# Mutations in an antibody Fv against a mycobacterial cupin

Target, a cupin type-2 domain-containing protein from Mycobacterium: MFVSNAREAEPFVAADLSEIRLLVDRATMGIASVSLAHATVAAGAETMWHRLDDTDEIYFVLSGRGLISVGDESRMVGRGDTVWIPAGTPQKIQNVGPGPLAFLCACGPAYVPECDQRVVP

Starting Fv, with its heavy (HC) and light (LC) chains each numbered sequentially: VH: EVQLVQSGAEVKKPGASVKVSCKASGYTFTDHYIHWVRQAPGQGLEWIGGIYPYNGRTKYRQKFQGRVTMTADTSTSTVYMELSSLRSEDTAVYYCARLDWKIRPGYTYWGFAVWGQGTLVTVSS VL: DVQVTQSPSSLSASVGDRVTITCRSSQSLLWSVNVILLSWYLHKPGKAPQLLIYEASKLASGVPDRFSGSGSGTDFTLTISSLQPEDFATYYCMQGVTYPYTFGQGTKVEIK

A model of the two together, with the target as the first chain:
Amino acid sequence: MFVSNAREAEPFVAADLSEIRLLVDRATMGIASVSLAHATVAAGAETMWHRLDDTDEIYFVLSGRGLISVGDESRMVGRGDTVWIPAGTPQKIQNVGPGPLAFLCACGPAYVPECDQRVVP
Amino acid sequence: EVQLVQSGAEVKKPGASVKVSCKASGYTFTDHYIHWVRQAPGQGLEWIGGIYPYNGRTKYRQKFQGRVTMTADTSTSTVYMELSSLRSEDTAVYYCARLDWKIRPGYTYWGFAVWGQGTLVTVSS
Amino acid sequence: DVQVTQSPSSLSASVGDRVTITCRSSQSLLWSVNVILLSWYLHKPGKAPQLLIYEASKLASGVPDRFSGSGSGTDFTLTISSLQPEDFATYYCMQGVTYPYTFGQGTKVEIK
């Protein structure tokens, strides 16, 4: 059994400018089928447009209010909302609340940086 | 340690197909995409496409779409690139390459640090 | 597509010379706050390309420190501080921010 805690994970800034904590990943567990990360977007900030070419992604919102864009659709999301982002679909999330926007990012298969592509407008 | 070893040179006639292999060793084969880059005589380097061996998904440069097929065999840790309907301008040295990256302590992209030795494909009548 | 263009197309130099090669991108290569997806390669006939510089300015493993990279946004430079006999080759920049990955047209460094 493996247990990790987001409070103990070392944060870093991802390519889409979110603050990321890796909870379950390829490097730590040798797992290829799934990964899980904790993401934070500061008030007034947003991620860059990007897509994961070979990986489905699920956001689960832990706290805050966001405007999520998936392809041509946008929607307000908050605590408890779950968003499926199909592989290859452009995505962006904007923090529209007064505090931090926090959410989990699950990927299947497990995230690799090479699948994470910047979307050119 | 990490190595990509390619199949030998090929001579083909116009209209034929060629299949070049790239055998990987020294790492977990399904963790990294394998890409193909070519250089025709007197030309620069040209990216052809790539494959993710974990699930076999491919991305091709548009000019090769419809003529190129990349496959991966995880049991032999080998990637194949097949180019069909060959033309004289397809004469080139074809390289497989692995794009390096690390997740920890954050994402680091090293570029194409590992290359195969190259496979000369000559298309002549 | 993101285009990268090198200058000059060729140059002649002697051992010991300082050499500067530039690469200009049609779009910013900034991936995140401190990550720039531009890389530099050395290529000799009959050999595979060799990675020299990644993330615009970081030296690849095993590459001598006479090589350096700099730049940001769309304008990048590879510098060889004191040219050595083994450095006569063709040099390429490459952008890795989005598919298709694209290389500059190359800069041939020749013996004067």

All structures and outcomes below were predicted by computation and have not been verified by measurement.

## Aromatic residues of the binding loops

The first mutant, HC Y107H, replaced a CDR-H3 tyrosine that rested against target F12, Y111 and P113. The mutation was predicted to be highly detrimental to binding, and no reliable complex emerged. The smaller, more polar imidazole probably covered this hydrophobic patch poorly.

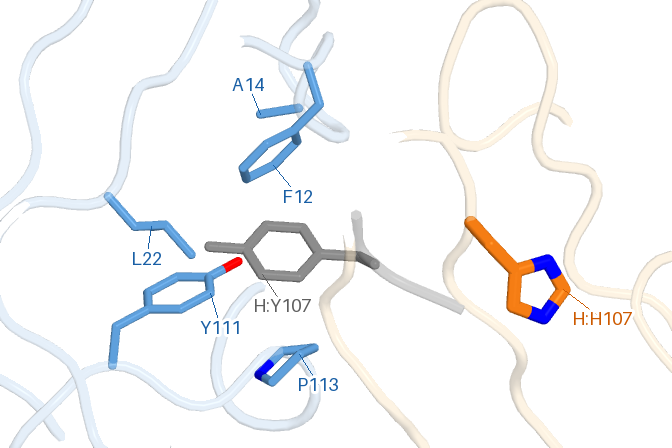
HC Y107H overlaid on the earlier pose, with the old side chain gray, the new one orange, and target F12, A14, L22, Y111 and P113 blue. Here and below, any dashes link polar atoms that lie close in one sampled model; only those that persist from model to model count as bonds in the text.

HC Y109F was combined with LC S32G. The tyrosine had touched target P113 and hydrogen-bonded to its backbone, while the serine had touched target A15. Given both mutations, predicted binding dropped sharply, and the pose became uncertain. Either the missing tyrosine hydroxyl or a more flexible CDR-L1 could have been responsible.

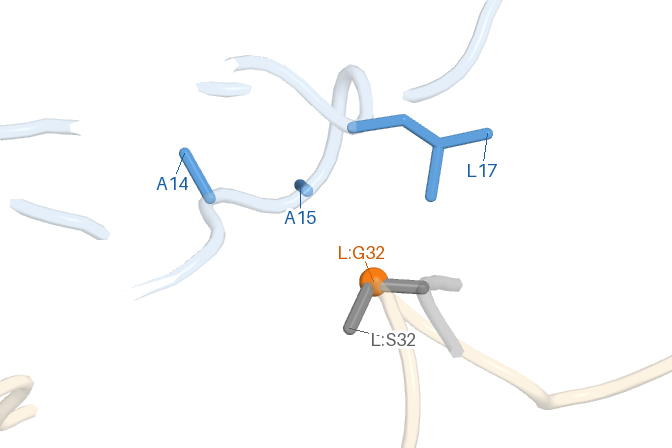
LC S32G with target A14, A15 and L17.

HC Y33R replaced a CDR-H1 tyrosine that lay against target D54 and E114, hydrogen-bonding to the former. This mutant was expected to bind about as avidly as the starting design, which was retained. The arginine kept contact with target E114 and formed a salt bridge to target D54, but HC R57 lost its own bridge to that aspartate, suggesting an even trade.

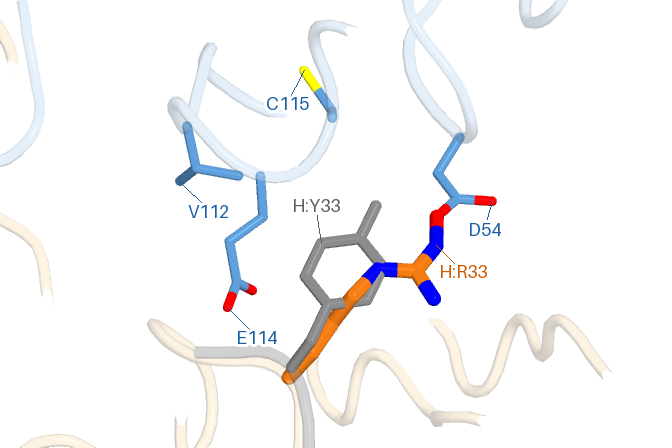
HC Y33R with target D54, V112, E114 and C115.

HC W101Y altered the CDR-H3 tryptophan spanning target V112, P113 and E114. Predicted binding went down steeply, and the Fv could not be placed with confidence. This stretch of the target may have required the broader surface of the indole.

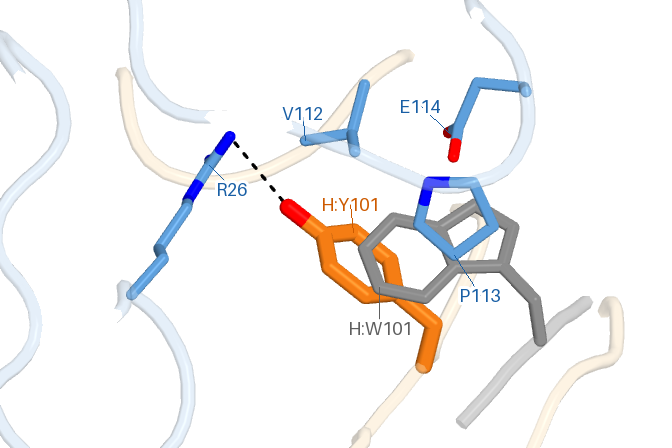
HC W101Y with target R26, V112, P113 and E114.

HC Y52D was paired with LC Y99W. HC Y52 had hydrogen-bonded to target R26 and touched target D54, while LC Y99 had met target Q117 through packing and a backbone hydrogen bond. The pair was predicted to be strongly detrimental to binding and gave no dependable pose. Repulsion from target D54 or crowding by the tryptophan might explain this.

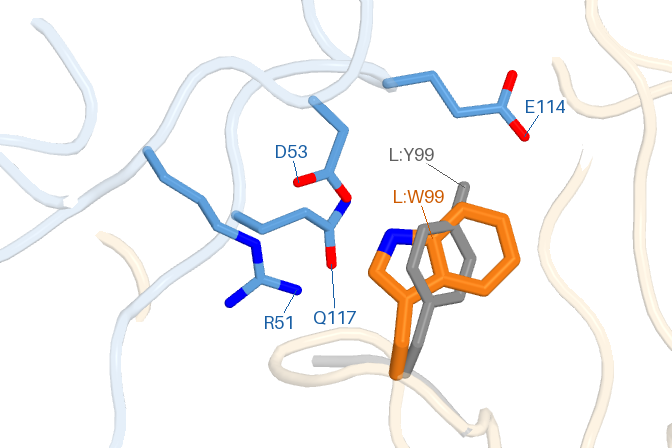
LC Y99W overlaid on the earlier pose, with target R51, D53, E114 and Q117.

## CDR-L3 beside target Q117

LC Y99R changed only that tyrosine beside target Q117. Predicted binding rose greatly, making this the best design so far. The arginine preserved the existing contacts, formed salt bridges to target D53 and D54, and hydrogen-bonded to the backbone of target E114. Its length and positive charge apparently suited an acidic loop that LC Y99 had not engaged.

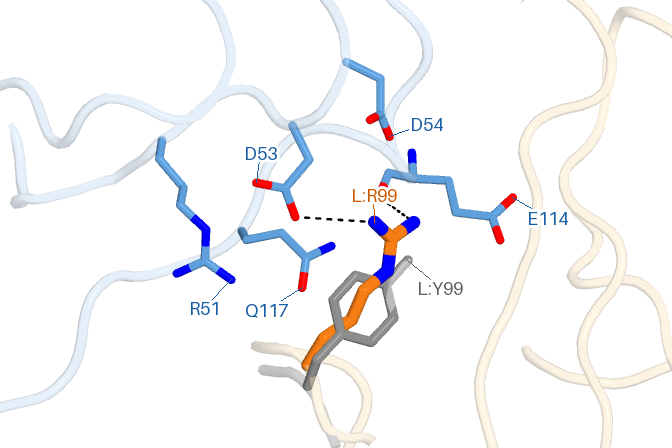
LC Y99R with target R51, D53, D54, E114 and Q117.

On this background, LC R99S removed the bridging arginine, and LC V33I enlarged a valine touching target V13. The mutant was expected to bind far less avidly than the best design so far. The isoleucine still touched target V13, whereas the serine kept only the backbone bond to target Q117. The lost salt bridges were a plausible cause, although neither mutation was tested alone.

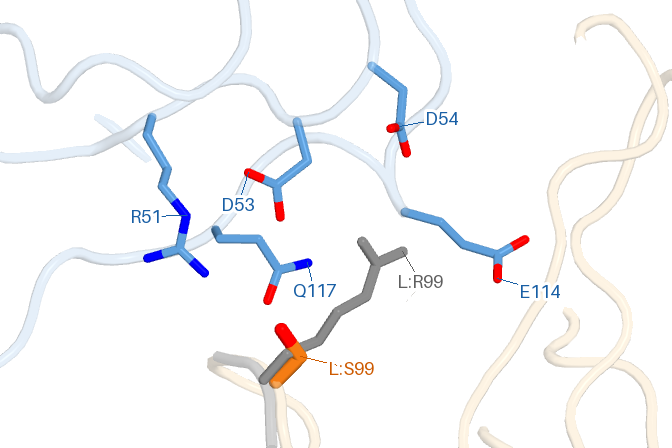
LC R99S with target R51, D53, D54, E114 and Q117.

LC R99V replaced the same arginine, bound to target D53 and D54, without a second mutation. Computed binding went down. Valine likewise retained only the backbone bond to target Q117, and a new salt bridge from HC K59 to target D53 seemingly could not compensate for a short, uncharged side chain here.

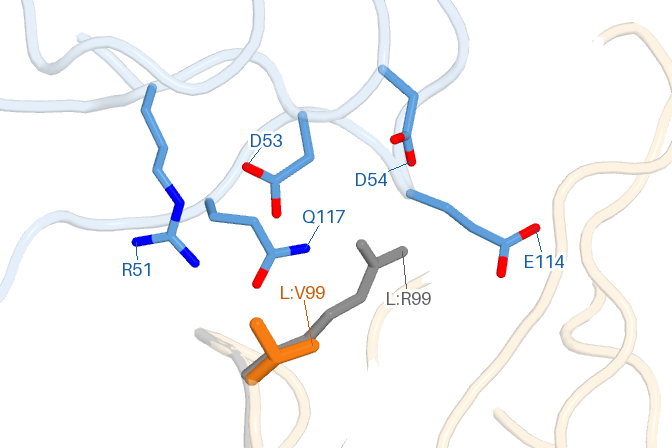
LC R99V with target R51, D53, D54, E114 and Q117.

## The target's C-terminal tail and the binder's CDR3 loops

LC Q27F replaced a CDR-L1 glutamine in contact with target V120. It was predicted to benefit binding and was carried forward. The ring extended across target R118, V120 and P121, probably burying enough nonpolar surface to outweigh a lost backbone bond between LC S28 and target R118. HC K59 also gained a salt bridge to target D54.

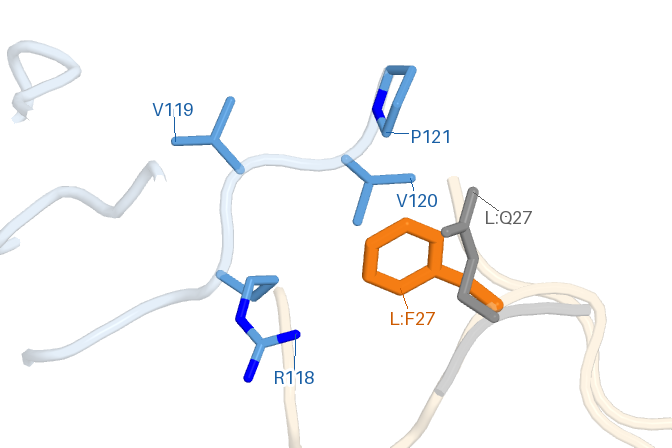
LC Q27F with target R118, V119, V120 and P121.

LC F27T removed that ring, while LC T98Q replaced a threonine that touched target V120 and hydrogen-bonded to the backbone of target R118. With these mutations, modelled binding dropped. LC Q98 reproduced its predecessor's contacts, but LC T27 reached only target V120, so reduced coverage of the tail may have contributed.

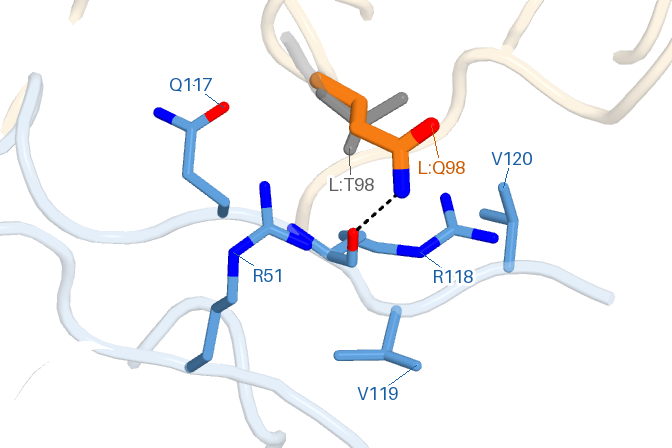
LC T98Q with target R51, Q117, R118, V119 and V120.

HC R104N and LC R99G removed two arginines. The first had contacted target L22 and A27 and paired with target D25, and the second had bridged target D53 and D54. This mutant was expected to bind much less avidly than the best design so far. The asparagine merely grazed target T28, and the glycine kept just the backbone bond to target Q117. Losing salt bridges at both acidic sites was the likely cause.

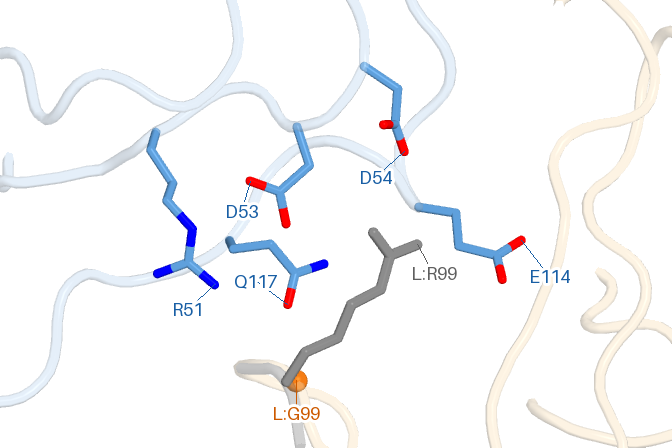
LC R99G with target R51, D53, D54, E114 and Q117.

## CDR-H1 and CDR-L1

HC Y33T shortened the residue that hydrogen-bonded to target D54 and leaned on target E114. Predicted binding went down markedly. Threonine hydrogen-bonded to target E114 but no longer reached target D54, to which HC N55 and HC K59 also lost bonds. A looser hold on that loop probably explained the decline.

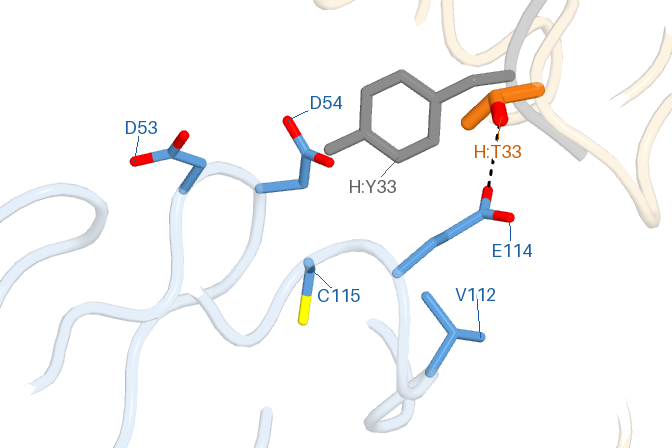
HC Y33T with target D53, D54, V112, E114 and C115.

HC Y33H changed the same tyrosine, alongside LC S32W at a serine touching target A14 and A15. Together they were predicted to be beneficial for binding, and both were kept. The histidine hydrogen-bonded to both target D54 and E114. The tryptophan nestled against target F12, A14 and I20, hydrogen-bonded to target Y111 and D116, and made a backbone bond with target A15. Either the polar fit of the imidazole or the burial of the indole could have supplied the gain.

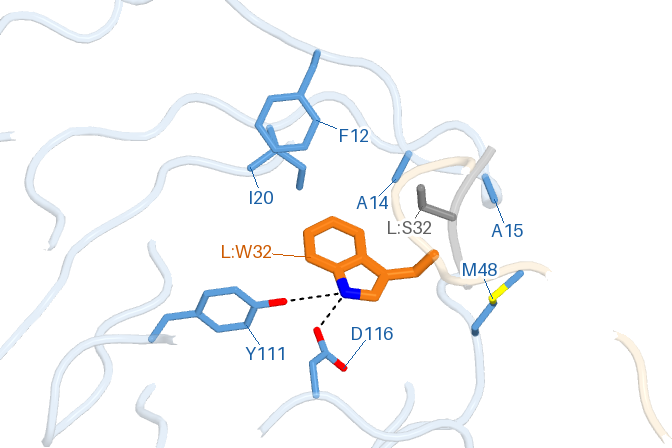
LC S32W with target F12, A14, A15, I20, M48, Y111 and D116.

LC V33W enlarged the neighboring valine, which now touched target F12. Modelled binding stayed roughly level, and the mutation was not adopted. The new indole contacted target F12, I20 and Y111, but LC W32 and HC Y107 both lost contact with target F12, suggesting that the rings competed for one surface.

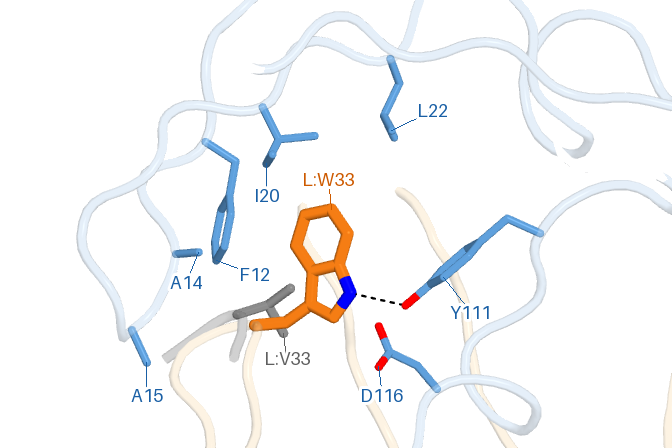
LC V33W with target F12, A14, A15, I20, L22, Y111 and D116.

HC H33W replaced the histidine linking target D54 and E114. The mutant was expected to bind far less avidly than the best design so far. Tryptophan lay against target E114 and C115 with none of the histidine's hydrogen bonds. Bulk was apparently a poor substitute for polar contacts with these carboxylates.

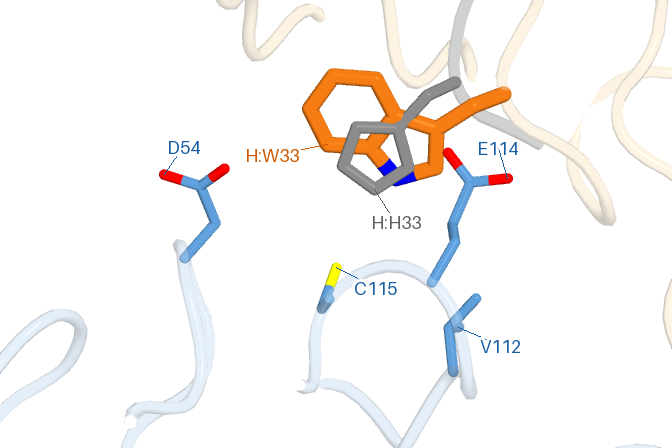
HC H33W with target D54, V112, E114 and C115.

## The interface as a whole

The best design overall carried HC Y33H, LC Q27F, LC S32W and LC Y99R. It had a confidently modelled interface and was predicted to bind far better than the starting Fv.

Final sequence: VH: EVQLVQSGAEVKKPGASVKVSCKASGYTFTDHHIHWVRQAPGQGLEWIGGIYPYNGRTKYRQKFQGRVTMTADTSTSTVYMELSSLRSEDTAVYYCARLDWKIRPGYTYWGFAVWGQGTLVTVSS VL: DVQVTQSPSSLSASVGDRVTITCRSSFSLLWWVNVILLSWYLHKPGKAPQLLIYEASKLASGVPDRFSGSGSGTDFTLTISSLQPEDFATYYCMQGVTRPYTFGQGTKVEIK

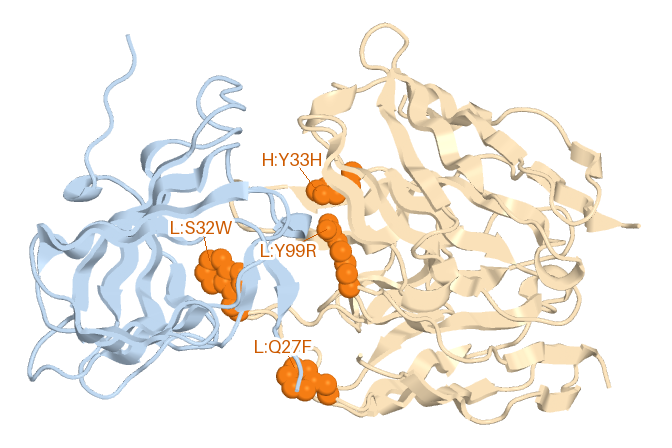
The final complex, with the target pale blue, the binder pale orange and the mutated side chains as orange spheres.

The predictions favored charged and polar partners for the target's acidic residues. The clearest preference was for arginine at LC 99, reaching target D53 and D54. At HC 33, they favored a side chain able to bond to target D54, as histidine, tyrosine and arginine did and threonine and tryptophan did not. They also supported keeping HC R104 against target D25, though only through a double mutant.

On the less polar surfaces, the predictions favored aromatic rings: HC W101 and HC Y107 around target P113, and phenylalanine at LC 27 on the target's tail. Support for LC W32, HC Y109 and HC Y52 came only from paired mutations. The changes to avoid were smaller rings in CDR-H3 and short, uncharged residues at LC 99, while a further tryptophan at LC 33 offered no predicted advantage.